Mutating a minibinder against ribonuclease P protein

The target was the ribonuclease P protein component from the Patescibacteria group.

Target sequence: MLTRVNRLTGTGNFDRVKEEGSLFQSESFAIAILLREDEEPSRFGFIVSNKISKRANIRNKIKRILREAVKANLPELKSGFDVIFLVKKVALARQTKDIMNEVSVVFKKADLFK

Starting minibinder: EIYQFDSRKVSAVDAFIFALDHGLDPNHVIRKYEEAKKELPGKRFLYIIEVIPIDEDNAEAIVSYRQIPNQ

All structures, and all verdicts on whether binding rose, fell or held, were computed rather than measured.

The first step was D57P, under which interaction with the target was predicted to be disfavoured. Asp57, in a binder loop, had formed a salt bridge with target Lys54, whereas proline only rested against target Lys51. The binder's Glu56 gained a salt bridge with Lys51 but lost its backbone hydrogen bond there and its contact with Lys54. An acid probably suited this lysine-rich patch better than a rigid, uncharged ring. The starting sequence remained the working design.

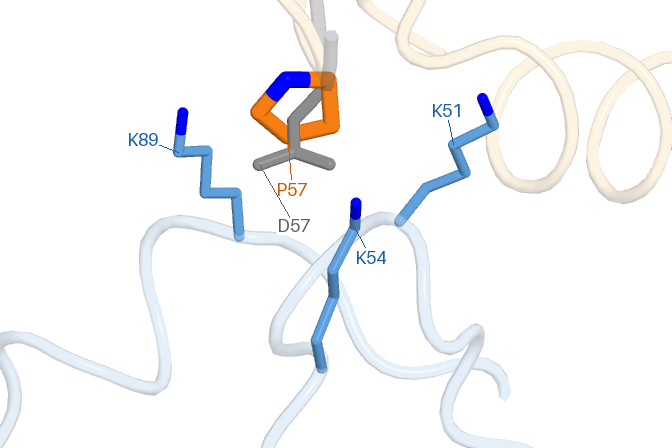
D57P near target Lys51, Lys54 and Lys89, with the old side chain gray, the new one orange and target residues blue. Dashes in these pictures mark polar contacts in a single prediction; the text counts only contacts that most of the models share.

Next, S11A greatly weakened predicted affinity and was dropped. Ser11, in the loop before the binder's first helix, had hydrogen-bonded to the backbone of target Lys18. Alanine touched target Glu19 instead. Since alanine is serine without the hydroxyl, that hydrogen bond was likely an important anchor.

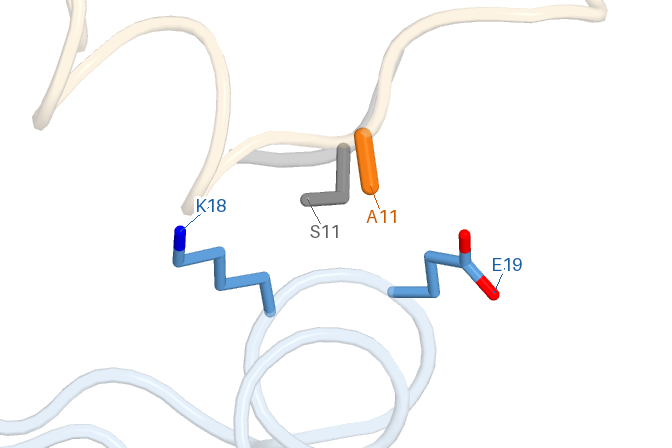
S11A beside target Lys18 and Glu19.

A12G, L20M and D57S came together, and predicted affinity worsened sharply. Binder position 12 still only grazed target Leu23, and Met20 kept leucine's contacts with target Ser49 and Leu86. Ser57 gave up the salt bridge to target Lys54. That loss may have mattered, as may a flexible glycine in the first helix, but the effects could not be separated. None was kept.

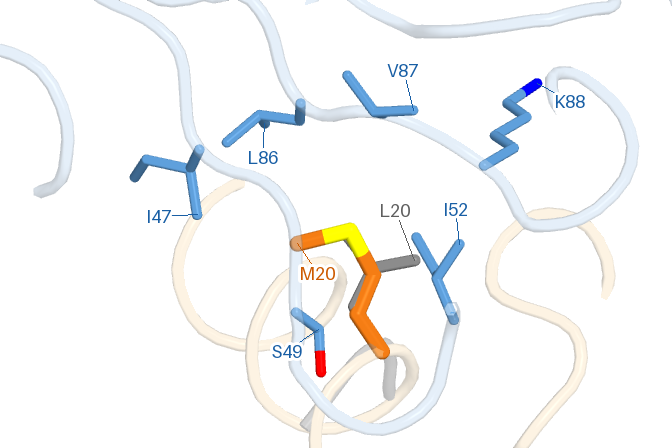
L20M among target Ile47, Ser49, Ile52, Leu86, Val87 and Lys88.

With F16Y and L20D, interaction was predicted to be strongly disfavoured, and no reliable pose emerged. In the working design, Phe16 lay against target Leu23, Ala30, Leu86 and Lys88, and Leu20 also leaned on Leu86. Adding a hydroxyl and a charge to this largely nonpolar surface may have been costly, since buried polar groups need partners. The pair was discarded.

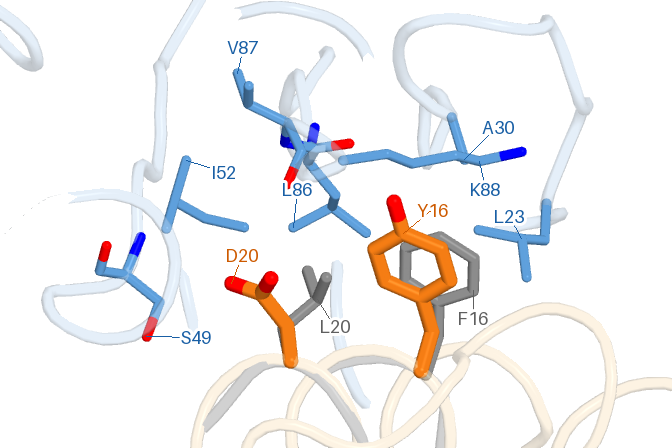
F16Y and L20D laid onto the working design's pose, near target Leu23, Ala30, Leu86 and Lys88.

P26K was predicted to weaken affinity severely and was also dropped. Pro26, in the binder's second helix, had only brushed target Lys88, and the variant could not be placed with confidence. Lysine might have repelled Lys88, or the proline might have helped shape the helix.

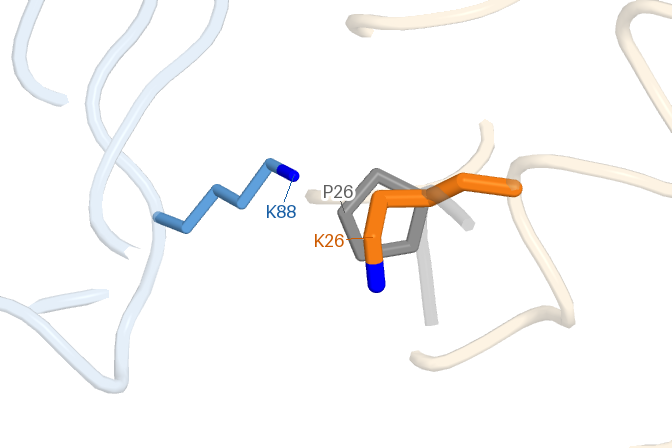
P26K beside target Lys88.

The next step combined S11V, V13N and L20A. Predicted affinity fell steeply, with no dependable pose, and all three were left behind. They removed the hydroxyl that bonded to target Lys18, put a polar group where Val13 met target Lys18, Leu23 and Ala32, and shortened the side chain covering target Leu86. Any of these could have contributed.

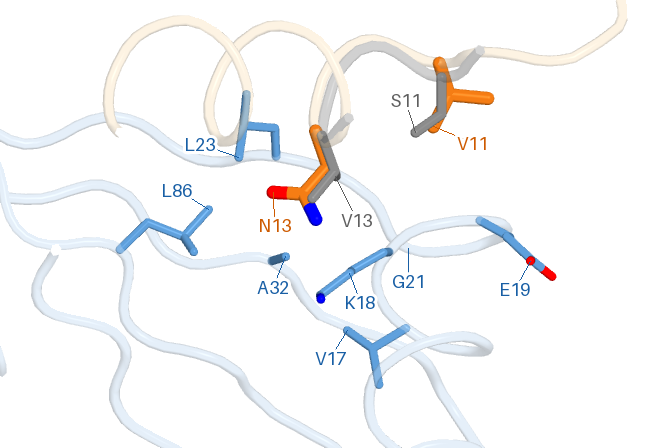
V13N and S11V laid onto the working design's pose, near target Lys18, Glu19, Leu23 and Ala32.

Under F16Q with N27D, interaction was predicted to be favoured. Gln16 kept phenylalanine's contacts with target Leu23, Ala30 and Leu86, gave up target Lys88, and added a hydrogen bond to target Gln25. In the second helix, Asp27 turned asparagine's hydrogen bond with Lys88 into a salt bridge. The binder's Leu20 also gained contact with target Val87 and Lys88. Both new side chains had found suitable polar partners, though neither could be credited alone. This variant became the working design.

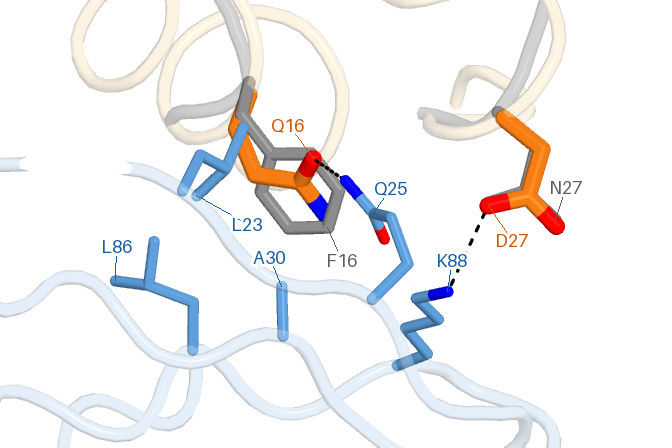
F16Q and N27D with target Leu23, Gln25, Ala30, Leu86 and Lys88.

G23A lowered predicted affinity and was not kept. This binder loop position scarcely reached target Lys51 either way, but two backbone hydrogen bonds vanished elsewhere: binder Leu20 to target Ser49, and binder Glu56 to Lys51. Glycine allows backbone angles that alanine resists, so the loop may have shifted.

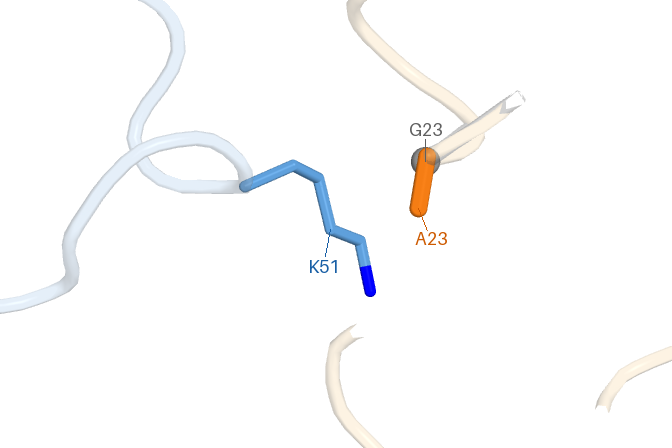
G23A beside target Lys51.

After L20F, predicted affinity was much worse, and the mutation was rejected. Leu20 had sat against target Leu86, Val87 and Lys88, while the variant had no trustworthy pose. The rigid ring was perhaps a poor fit for that space.

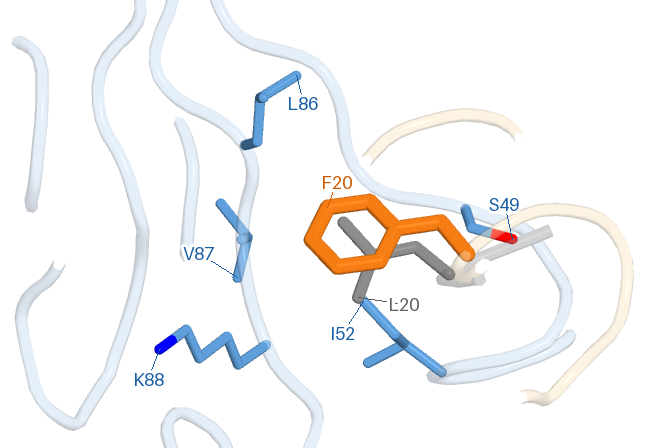
L20F among target Ser49, Ile52, Leu86, Val87 and Lys88.

With L20M alone, interaction was predicted to be disfavoured, so leucine stayed. Methionine kept the backbone bond to target Ser49 and the contact with target Leu86, and reached target Ile47, but left Val87 and Lys88. Binder Gln16 also lost target Leu23, and binder Asp21 lost its hydrogen bond to Ser49. Together with the phenylalanine result, this suggested that the site needed leucine's shape as well as its hydrophobicity.

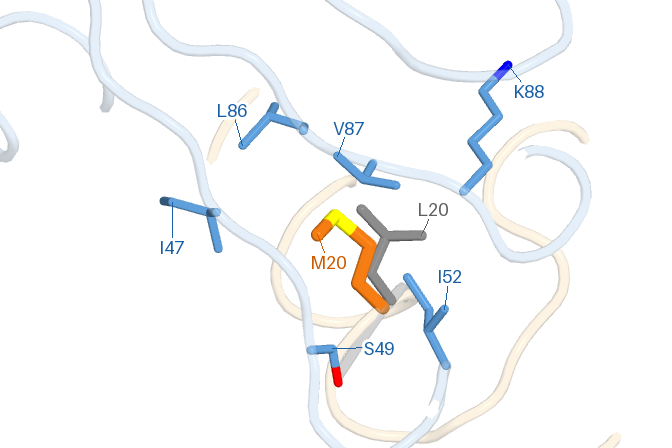
L20M with target Ile47, Ser49, Leu86, Val87 and Lys88.

Q16A, L20R and G23S were predicted to weaken affinity greatly, gave no credible pose, and were discarded. Ala16 lacked the amide that had bonded to target Gln25, Arg20 brought positive charge to the site beside target Lys88, and Ser23 replaced the loop glycine. Their separate costs were unknown.

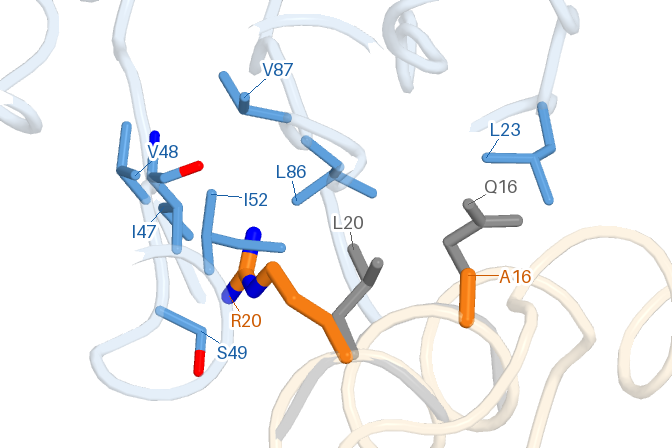
L20R and Q16A laid onto the working design's pose, near target Leu23, Ser49, Leu86 and Val87.

Q16S followed, and predicted affinity dropped heavily. Serine made only glancing contact with target Leu23 and Leu86 and none with target Ala30 or Gln25, while binder Leu20 lost target Lys88. Polarity alone was apparently not enough: glutamine had the length both to cover the nonpolar surface and to reach its partner. Gln16 stayed.

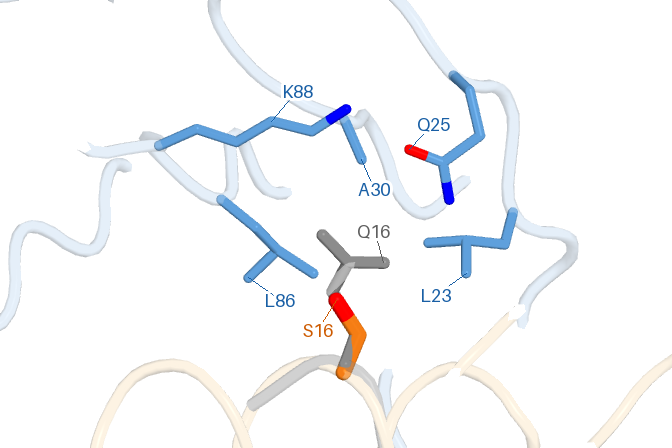
Q16S with target Leu23, Gln25, Ala30, Leu86 and Lys88.

Under D14Q, interaction was predicted to be favoured. Asp14, in the binder's first helix, had hardly touched target Lys18. The longer glutamine lay against both Lys18 and target Glu19, and binder Ala12 settled onto target Leu23. Better reach probably helped, as may the removal of a negative charge near Glu19. The mutation joined the working design.

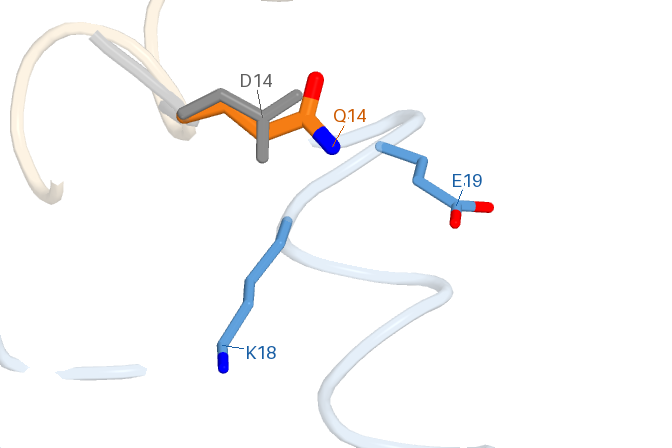
D14Q beside target Lys18 and Glu19.

S11L, A12I and D57N together greatly weakened predicted affinity and were dropped. Leu11 still touched target Glu19 but could not hydrogen-bond to target Lys18, and binder Gln14 lost Glu19. Ile12 stayed on target Leu23. Asn57 had a backbone hydrogen bond to target Lys89 but no salt bridge to Lys54. Two polar links had gone at once, each already missing from earlier variants with weaker predictions.

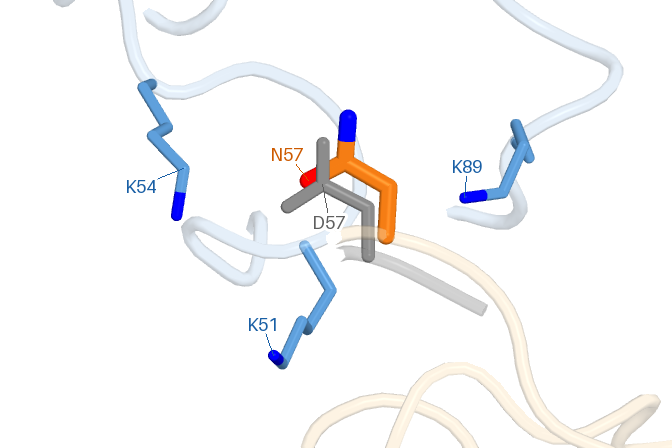
D57N near target Lys51, Lys54 and Lys89.

Then came A12L with V13M, and predicted affinity worsened sharply. Met13 kept valine's contacts with target Lys18, Gly21, Leu23 and Ala32, but Leu12 only skimmed Leu23. Binder Ser11 lost its hydrogen bond, and binder Gln14 came away from target Lys18 and Glu19. The added bulk may have lifted this end of the helix. Neither mutation was kept.

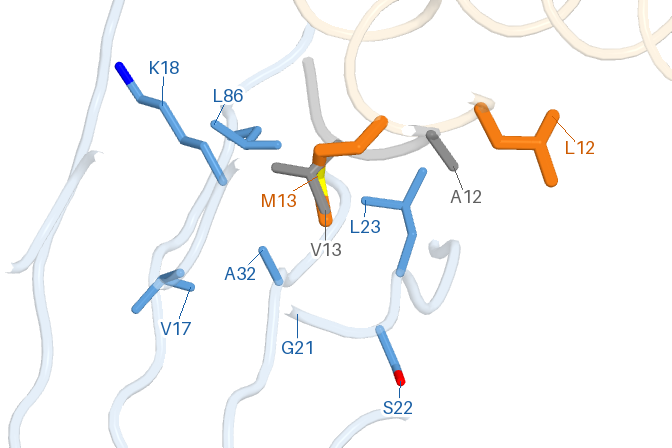
V13M and A12L near target Lys18, Gly21, Leu23 and Ala32.

With L20Y and D57Q, interaction was predicted to be strongly disfavoured, and both were discarded. Tyr20 kept leucine's packing and hydrogen-bonded to target Ser49 and the backbone of target Leu86 and Val87. Gln57 bonded to target Asn50, Lys51 and Lys89, while binder Glu56 took over the salt bridge to Lys54. However, binder Ala12, Asp21 and Pro26 lost target Leu23, Ser49 and Lys88, respectively. The new bonds may have come at the expense of overall fit, though the contacts did not clearly explain so large a decline.

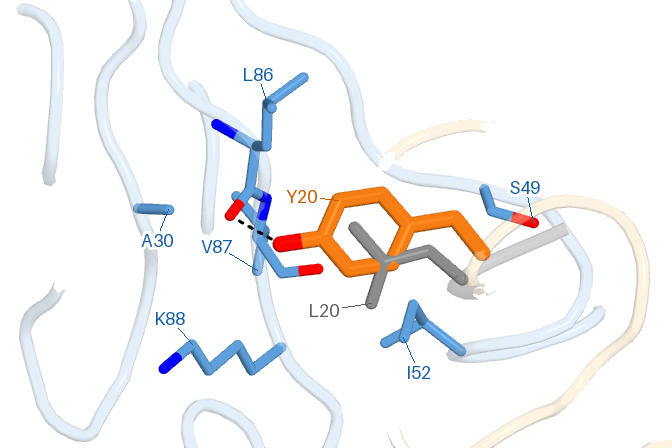
L20Y among target Ala30, Ser49, Ile52, Leu86, Val87 and Lys88.

Q4K with L40F left predicted affinity about as it was. Neither position, one in the binder's first strand and one in a loop, touched the target steadily before or after. Binder Leu20 lost target Lys88 and binder Asp21 lost its bond to target Ser49, without evident cost. The working design was unchanged.

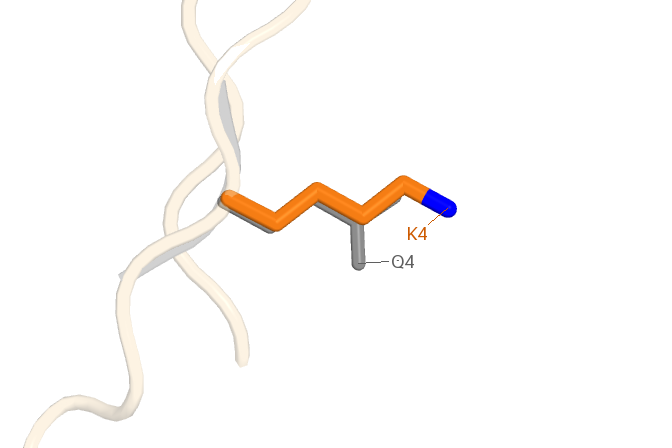
Q4K, with no target residue close enough to draw.

A12D, Q14F and L20N followed, and predicted affinity fell steeply. Asp12 still met target Leu23, but Phe14 lost target Lys18 and Glu19. Asn20 traded nonpolar packing for hydrogen bonds to target Ser49 and Val87. Although binder Glu56 gained a salt bridge to target Lys54, the second helix lost its contacts through Pro26, Asp27 and Ile30. The damage seemed widespread, and the set was rejected.

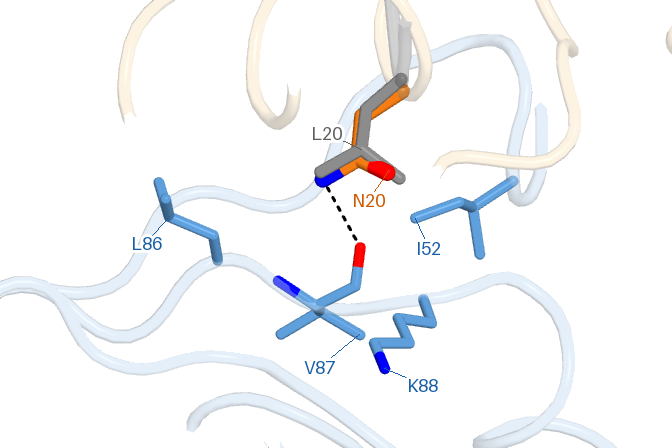
L20N with target Ile52, Leu86, Val87 and Lys88.

Under A15L, L40F and I48T, interaction was predicted to be favoured, and all three entered the working design. These binder positions, in the first helix, a loop and the second strand, made no steady target contact before or after. Contacts therefore did not explain the gain, though an effect on the binder's own fold was possible.

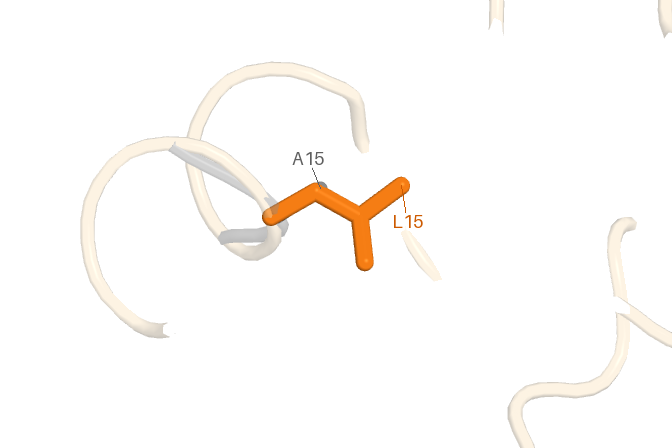
A15L, with no target residue close enough to draw.

That variant was the best overall, carrying D14Q, A15L, F16Q, N27D, L40F and I48T. Its modelled interface was confident, and its predicted binding was far better than at the start.

Final minibinder: EIYQFDSRKVSAVQLQIFALDHGLDPDHVIRKYEEAKKEFPGKRFLYTIEVIPIDEDNAEAIVSYRQIPNQ

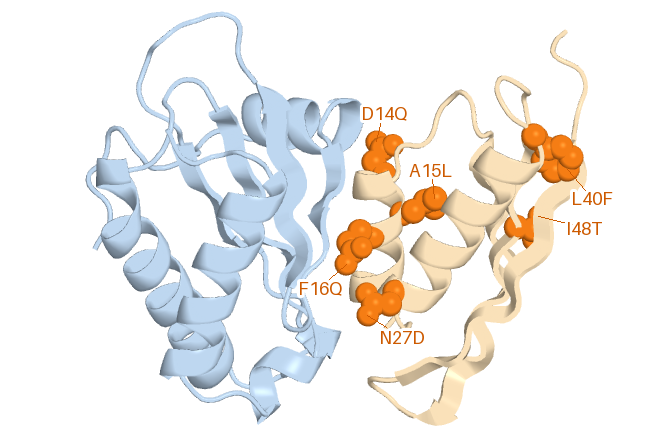
The final complex, with the target pale blue, the binder pale orange and side chains that differ from the start as orange spheres.

The predictions favoured a binder that covered the target's nonpolar Leu23, Ala30, Ala32 and Leu86 with modestly sized side chains: Ala12, Val13, Ile17, Leu20 and Ile30. Polar residues needed the right reach, with the Ser11 hydroxyl at the backbone of target Lys18, Gln14 along target Lys18 and Glu19, and Gln16 extending to target Gln25. Acids at binder positions 27 and 57 paired with target Lys88 and Lys54, while Asp21, Glu56 and Asn58 added hydrogen bonds to target Ser49, Lys51 and Lys89.

On the evidence of single mutations, the predictions argued against removing the Ser11 hydroxyl, shortening Gln16, swapping Leu20 for methionine or phenylalanine, or making the changes G23A, P26K and D57P. Extra bulk at positions 12 and 13 also looked risky, though it was only tried in combination.